Student: The target is an ASCH domain-containing protein from Bacillales.

Target sequence: MKCLTIRQPWATLIALGEKQLETRSWQTAYRGELAIHAGMGIDTTACRQEPFKSALARHGFTVDNLPRGAIIATSRLAGCYEVTQAAADEGWPGGNELVFGDYAPGRYAWKLEDVTALARPIPAKGRLSFWEYPVLEGEQ

Starting nanobody, numbered sequentially along the chain: EVKLVESGGGLVQPGGSLRLSCAASGSISIFFFMGWYRQTPGKQRDLVADIFGSSNTNYGDSVKGRFTISRDNTKNTVYLQMNSLKPEDTAVYYCYGFDSYLRKYWGQGTQVTVSS

This is the structural model for those sequences.
């Protein structure tokens, strides 16, 4: 199972559908299933500021109850798009999404679709970039 | 009010080609993403292709190399050139667009049938 580690509260915002794009300095040709792993790191300042605080609170989350060190959702990496100067000049993306990522021109927006929060997070140690979590199937 | 209107569907023989188009109409809505999904009976909609801005393209695996998405930003219109069509490409093709707030809009769909 291919995984991506994301700091809190951004990992939980993705799992909740409050954040639909993940921004990175690097592009990828990978498309398909992508597990969202919440790292051990929490930005506590972000958690206490708007719009993060309200977005989390709509779902019963605070800085104190965010999952850490675990796979918390599954998703599908549906696209990877370079942020252009034209898009930035036109105010893309709008709303909270802009605050929830780094949309400097030349960075990449990764479109995540079919995001499903896990009923039971899977404890795991995260890694940089894409990494593989062993999946327990009938033939492991 | 924003509307997406597809055209260009129809019946074609295997190995043939079709060109779909989708025009956005309505107020001043700007779509940063435009593209196509397709759906066969009893299945969920599958991504065919989309385009961000004028040249950032993305394709589903089953159509890569055969289909080409393009866009005319001055007309807020997206095109899908479908070449080397196969029976498994038979589906209803839905135009879609995402605005700057990532709100998704759908067209009414156009039938593509690939049959000898």
């Amino acid at each position: 199972m291919k995984c991506l580690t994301i700091r809190q509260p951004w990992a939980t915002l993705i799992a909740l559908g409050e954040k639909q794009l993940e921004t990175r300095s690097w592009q990828t040709a990978y498309r398909g299933e992508l597990a969202i792993h919440a790292g051990m790191g929490i930005d506590t300042t972000a958690c206490r500021q708007e719009p993060f605080k309200s977005a989390l609170a709509r779902h019963g989350f605070t800085v104190d109850n965010l999952p850490r060190g675990a796979i918390i959702a599954t998703s599908r990496l549906a696209g990877c798009y370079e942020v252009t100067q034209a898009a930035a000049d036109e105010g893309w993306p709008g709303g909270n999404e802009l605050v929830f990522g780094d949309y400097a021109p030349g960075r990449y927006a990764w479109k995540l679709e079919d995001v499903t929060a896990l009923a039971r997070p899977i404890p795991a140690k995260g890694r940089l970039s894409f990494w593989e979590y062993p999946v327990l199937e009938g033939e492991q | 009010e924003v509307k997406l209107v597809e055209s260009g569907g129809g019946l074609v023989q295997p190995g043939g080609s079709l060109r779909l188009s989708c025009a956005a109409s309505g107020s001043i809505s700007i779509f940063f993403f435009m593209g196509w999904y397709r759906q066969t009976p009893g299945k969920q909609r599958d991504l065919v292709a989309d385009i961000f801005g004028s040249s950032n393209t993305n394709y589903g695996d089953s159509v890569k190399g055969r289909f080409t998405i393009s866009r005319d930003n001055t007309k807020n219109t997206v095109y899908l050139q479908m070449n080397s069509l196969k029976p498994e490409d038979t589906a209803v093709y839905y135009c879609y667009g995402f605005d700057s707030y990532l709100r998704k809009y759908w067209g009414q769909g156009t039938q593509v049938t690939v049959s000898s």

Tutor: Every structure and binding effect here is a computational prediction rather than a measurement.

Student: Does I30N make the binder less effective at binding the target?

Tutor: Yes, it is predicted to be less effective. Ile30, in the binder's CDR1, has no steady target contact, yet with asparagine there the binder cannot be placed reliably. The contacts don't explain this. The starting design remains the parent sequence, the best so far on which each mutant is built.

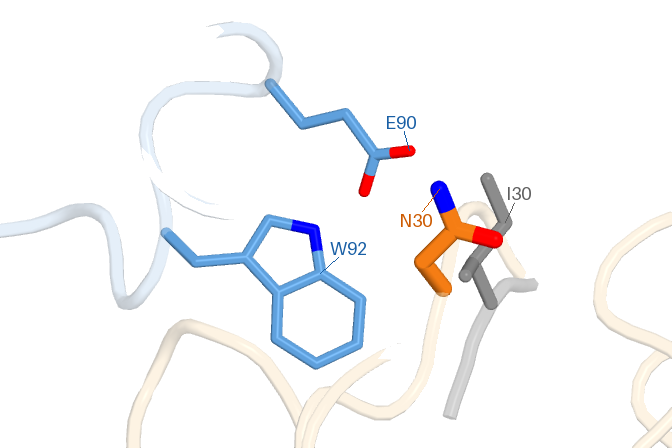
I30N near target Glu90 and Trp92, with the old side chain gray, the new one orange and target residues blue. In every panel, a dashed line is a polar contact in that particular model; the text follows the consensus of the predictions, so the two can differ.

Student: Is binding enhanced by the F52Y mutant?

Tutor: No, predicted binding is greatly diminished. In the parent sequence, Phe52 of CDR2 rests against target Tyr81, Ala87 and Trp92, while the mutant has no dependable binding orientation. Tyrosine adds only a hydroxyl, so this largely nonpolar patch may lack the room or a hydrogen-bond partner for it.

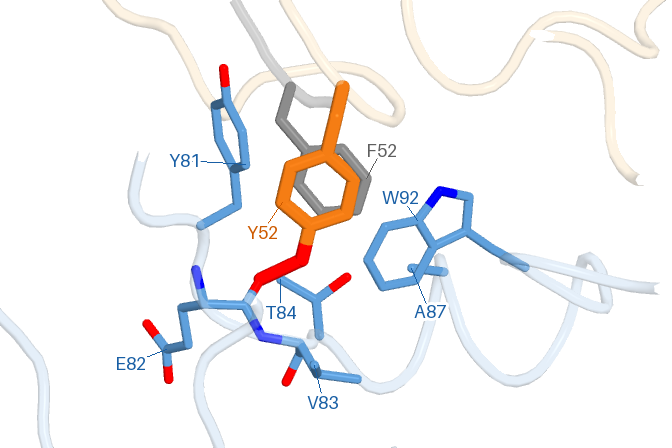
F52Y among target residues including Tyr81, Ala87 and Trp92.

Student: What is the expected outcome of Y101G relative to the parent sequence?

Tutor: Binding is likely much impaired. Tyr101 in CDR3 lies against target Gly94, and with glycine in its place the modelled complex becomes uncertain. A flat ring can cover the exposed backbone of a target glycine. Removing it probably loses that contact and loosens the binder's loop too.

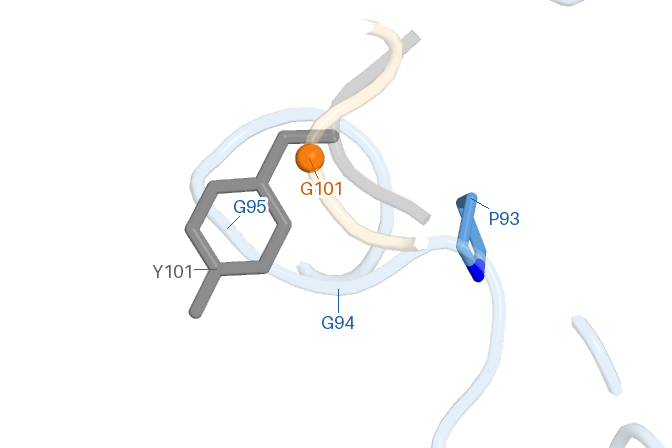
Y101G beside target Pro93, Gly94 and Gly95.

Student: Does F32Y+Y96F render the binder less effective?

Tutor: Yes, far less effective in the prediction. Binder Phe32, in CDR1, contacts target Ala87, Glu90 and Trp92, and Tyr96 in CDR3 hydrogen-bonds to target Lys111. No trustworthy arrangement emerges for the mutant. One substitution adds a hydroxyl to a packed ring and the other removes a bonding hydroxyl, so either could be responsible.

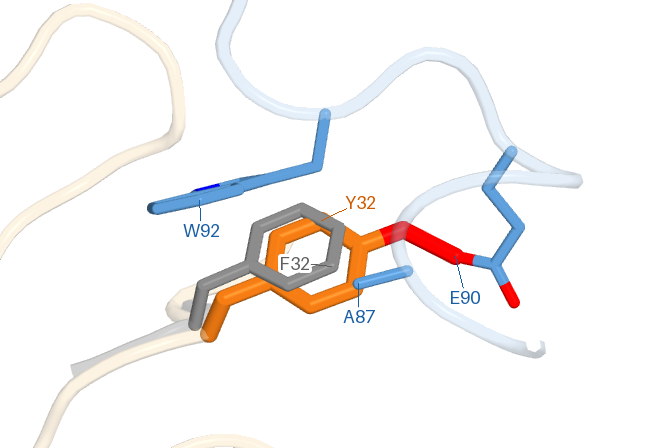
F32Y with target Ala87, Glu90 and Trp92.

Student: Does F52S+L102Q enhance binding?

Tutor: No, computed binding is sharply diminished, and the binder's position is unresolved. Serine removes the Phe52 ring from the patch around target Tyr81 and Trp92. Glutamine puts a polar amide in CDR3 where Leu102 nestles against target Gln20, Leu21 and Glu97. Lost nonpolar packing is a plausible cause, though the two effects can't be separated.

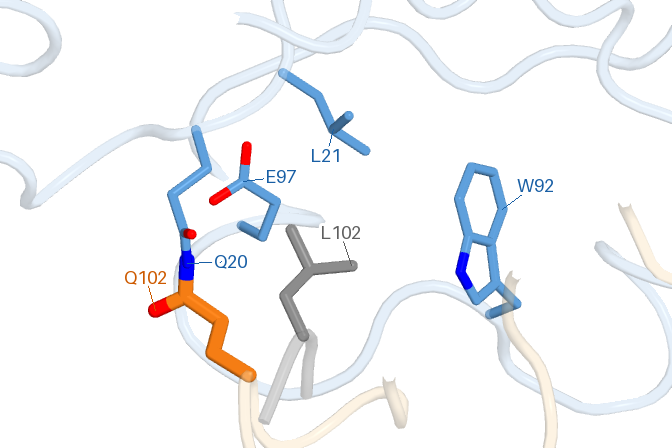
L102Q laid onto the parent sequence's pose, with target Gln20, Leu21, Trp92 and Glu97.

Student: How is F98L expected to compare with the parent sequence?

Tutor: Binding is likely improved, and F98L joins the parent sequence. Phe98 in CDR3 only grazes target Lys111 and Glu113, and leucine keeps just a light touch on Lys111. A smaller side chain may fit more easily beside these charged residues, but such faint contacts don't establish the reason.

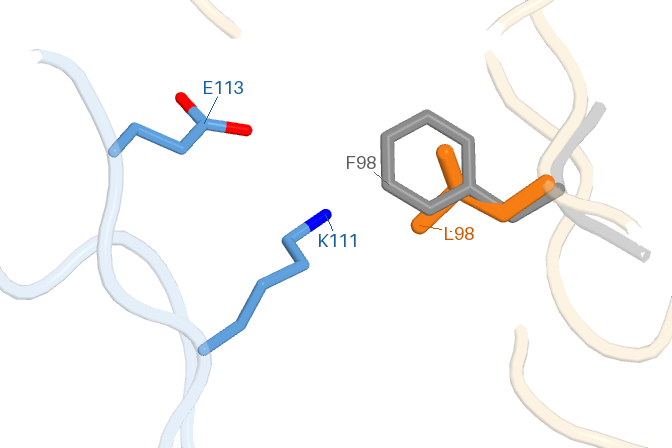
F98L next to target Lys111 and Glu113.

Student: Is the binder less effective with F33G+F52L?

Tutor: Yes, it is predicted to be much less effective. Phe33 in CDR1 and Phe52 in CDR2 both press on target Tyr81 and Trp92, forming an aromatic cluster. The mutant loses both rings and has no well-defined place on the target. The cluster probably matters, although this pair doesn't show which ring matters more.

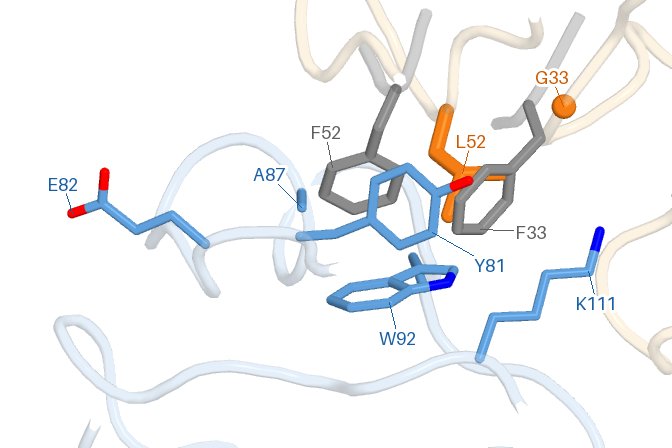
F33G+F52L with target residues including Tyr81, Ala87 and Trp92.

Student: Is binding enhanced by N56D+L102Y?

Tutor: No, it is expected to fall steeply, and the modelled complex is unreliable. Asn56 in CDR2 leans on target Tyr81 and hydrogen-bonds to the backbone of Glu82. Aspartate lacks the amide donor and brings a negative charge near that glutamate. Tyrosine may also be too bulky where binder Leu102 meets target Gln20, Leu21 and Glu97. Either could account for the drop.

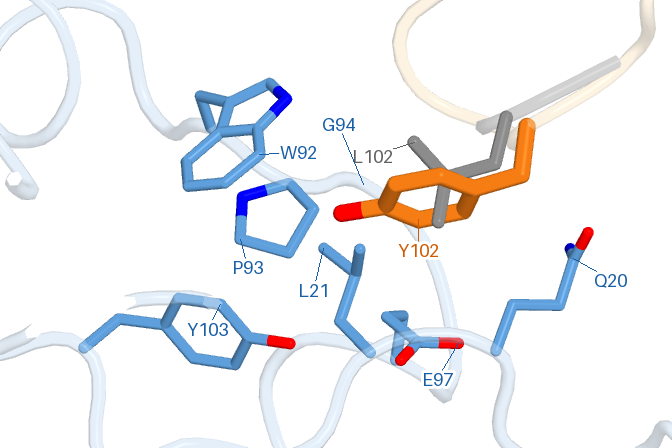
L102Y laid onto the parent sequence's pose, near target Gln20, Leu21, Trp92 and Glu97.

Student: What should we expect from F32L?

Tutor: Binding is likely to be severely impaired. The binder's Phe32 spans target Ala87, Glu90 and Trp92, whereas the leucine mutant finds no convincing fit. Leucine is still hydrophobic, which suggests that the ring's reach and flat shape are what count.

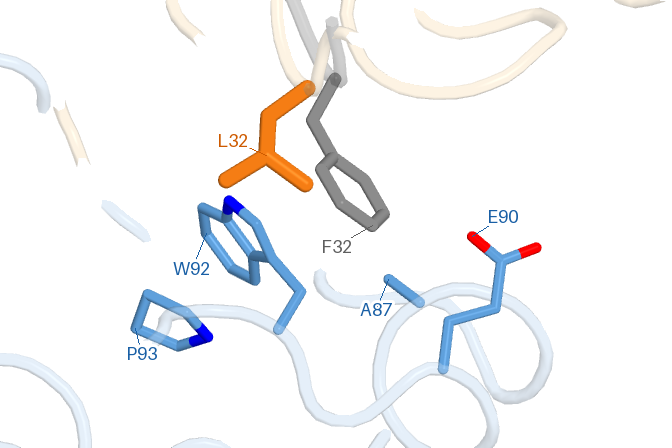
F32L overlaid on the parent sequence's pose, with target Ala87, Glu90, Trp92 and Pro93.

Student: Does F33Y leave the binder less effective?

Tutor: Yes, by a large predicted margin. Binder Phe33 sits against target Tyr81 and Trp92, and although tyrosine keeps the ring, the binding orientation becomes doubtful. As at position 52, the hydroxyl may crowd its neighbours or be costly to bury.

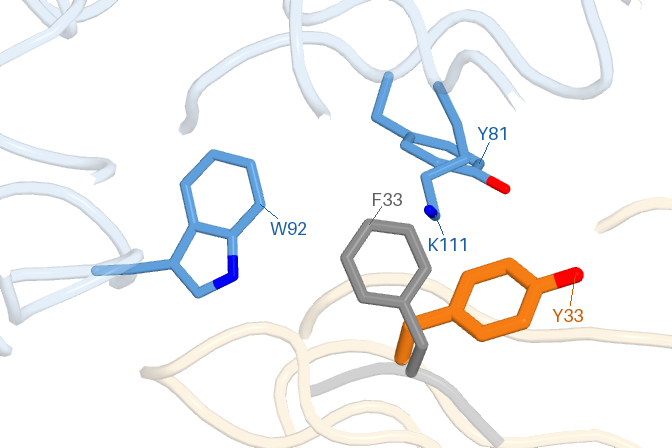
F33Y beside target Tyr81, Trp92 and Lys111.

Student: Does the F52D+N56P mutant show enhanced binding?

Tutor: No, modelled binding is heavily diminished, with no settled placement. Aspartate puts a charge where binder Phe52 meets target Tyr81, Ala87 and Trp92. Proline removes the Asn56 amide near the backbone of target Glu82 and may distort CDR2. Their separate shares are unknown.

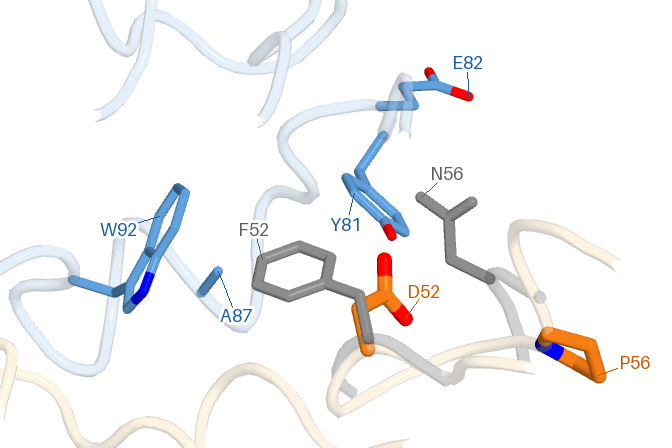
F52D+N56P laid onto the parent sequence's pose, with target Tyr81, Glu82, Ala87 and Trp92.

Student: What is the expected result of F33S against the parent sequence?

Tutor: Binding is likely far weaker. Serine is too small to replace the binder's ring against target Tyr81 and Trp92, and no reliable complex is predicted. Together with F33Y, this suggests the site prefers a large side chain with no polar tip.

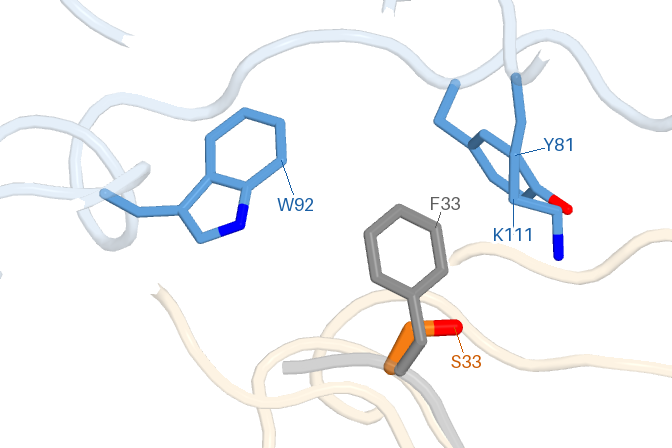
F33S overlaid on the parent sequence's pose, with target Tyr81, Trp92 and Lys111.

Student: Does L102P render the binder less effective?

Tutor: Yes, less effective according to the prediction. Binder Leu102 touches target Gln20, Leu21 and Glu97, but proline keeps only Gln20, and the binder shifts. Its Phe32 trades target Ala87 and Glu90 for Leu21 and Pro93, and its Phe33 loses target Trp92, which binder Ile30 now touches. Proline's constrained backbone may reshape CDR3, and the new contacts apparently don't make up for the old.

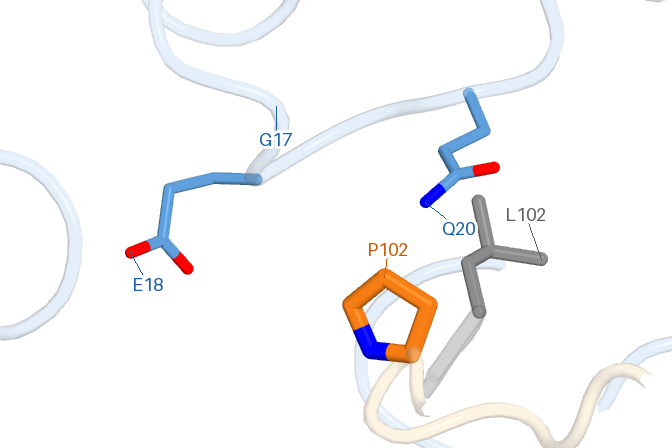
L102P with the old binder laid onto the new pose, near target Gly17, Glu18 and Gln20.

Student: Is binding enhanced by S100R?

Tutor: Yes, predicted binding is greatly enhanced. Ser100 in CDR3 makes a backbone-to-backbone hydrogen bond with target Gly94. Arginine preserves it and also lies against target Gly91. The longer side chain probably helps by covering more of this target loop, as no salt bridge appears. S100R is carried forward alongside F98L.

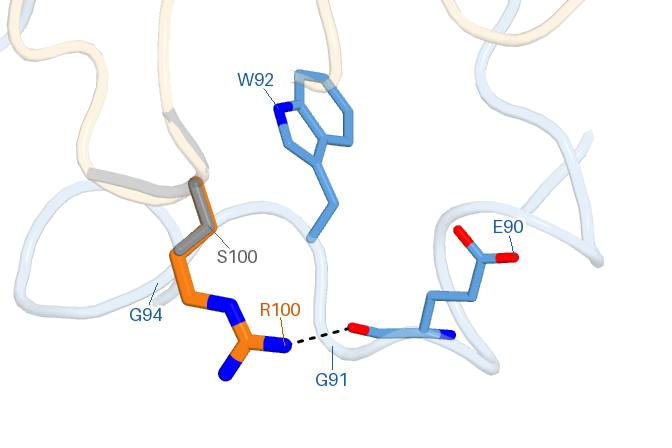
S100R with target Glu90, Gly91, Trp92 and Gly94.

Student: How is L102M+K104R expected to fare relative to that parent sequence?

Tutor: Binding is likely improved, and both CDR3 substitutions are kept. Met102 retains leucine's contacts with target Gln20, Leu21 and Glu97, and its backbone gains a hydrogen bond to Gln20. Arg104 keeps lysine's salt bridge to target Glu113, though it comes close to the like charge of target Lys111. Flexible methionine may let the loop settle better, but neither substitution can be credited alone.

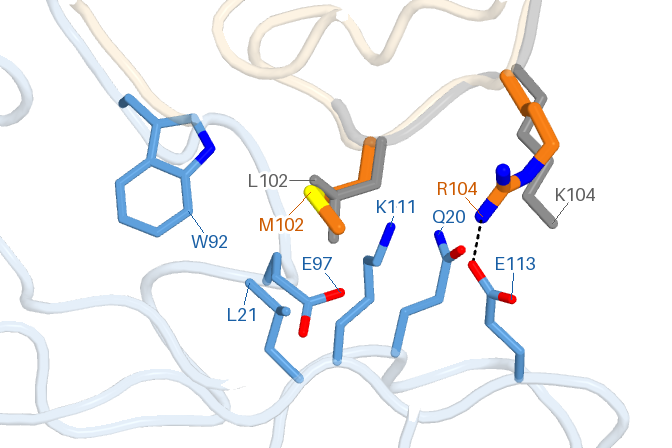
L102M+K104R with target residues including Gln20, Leu21, Glu97, Lys111 and Glu113.

Student: Which design is best overall?

Tutor: It is F98L+S100R+L102M+K104R, predicted to bind far better than the starting design, with a confidently modelled interface. In that complex, binder Arg100 also hydrogen-bonds to the backbone of target Gly91.

Final sequence: EVKLVESGGGLVQPGGSLRLSCAASGSISIFFFMGWYRQTPGKQRDLVADIFGSSNTNYGDSVKGRFTISRDNTKNTVYLQMNSLKPEDTAVYYCYGLDRYMRRYWGQGTQVTVSS

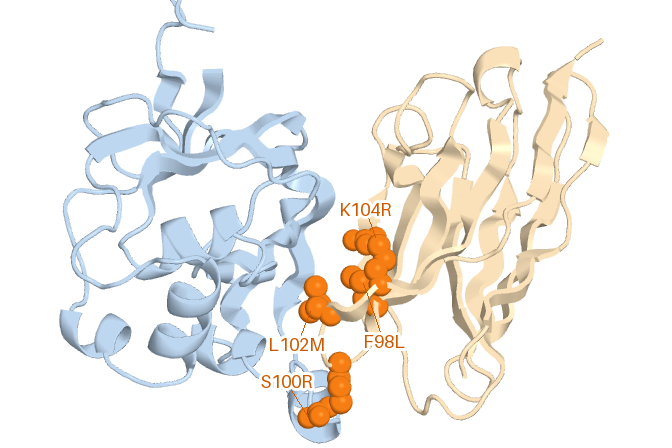
The whole final complex, with the target pale blue, the binder pale orange and side chains that differ from the start as orange spheres.

Student: What does this target want from a binder?

Tutor: The predictions favor phenylalanine at binder positions 32, 33 and 52, gathered around target Tyr81, Ala87 and Trp92. Beside them runs a polar network: binder Asp50 and Asn58 hydrogen-bond to target Tyr81, binder Asn56 to the backbone of target Glu82, and binder Tyr37, Asp50 and Tyr96 engage target Lys111. None of those polar residues is substituted alone, so their importance is inferred mainly from contacts.

All the predicted gains lie in CDR3. There the favored pattern is leucine at 98, arginine at 100 and tyrosine at 101 along the target's glycine-rich loop, and methionine at 102 together with arginine at 104, which pairs with target Glu113.

The predictions argue against shrinking the three phenylalanines, adding a hydroxyl at 33 or 52, stripping the ring from 101, or placing proline at 102. They also disfavor asparagine at 30, a reminder that a residue can matter without steadily touching the target.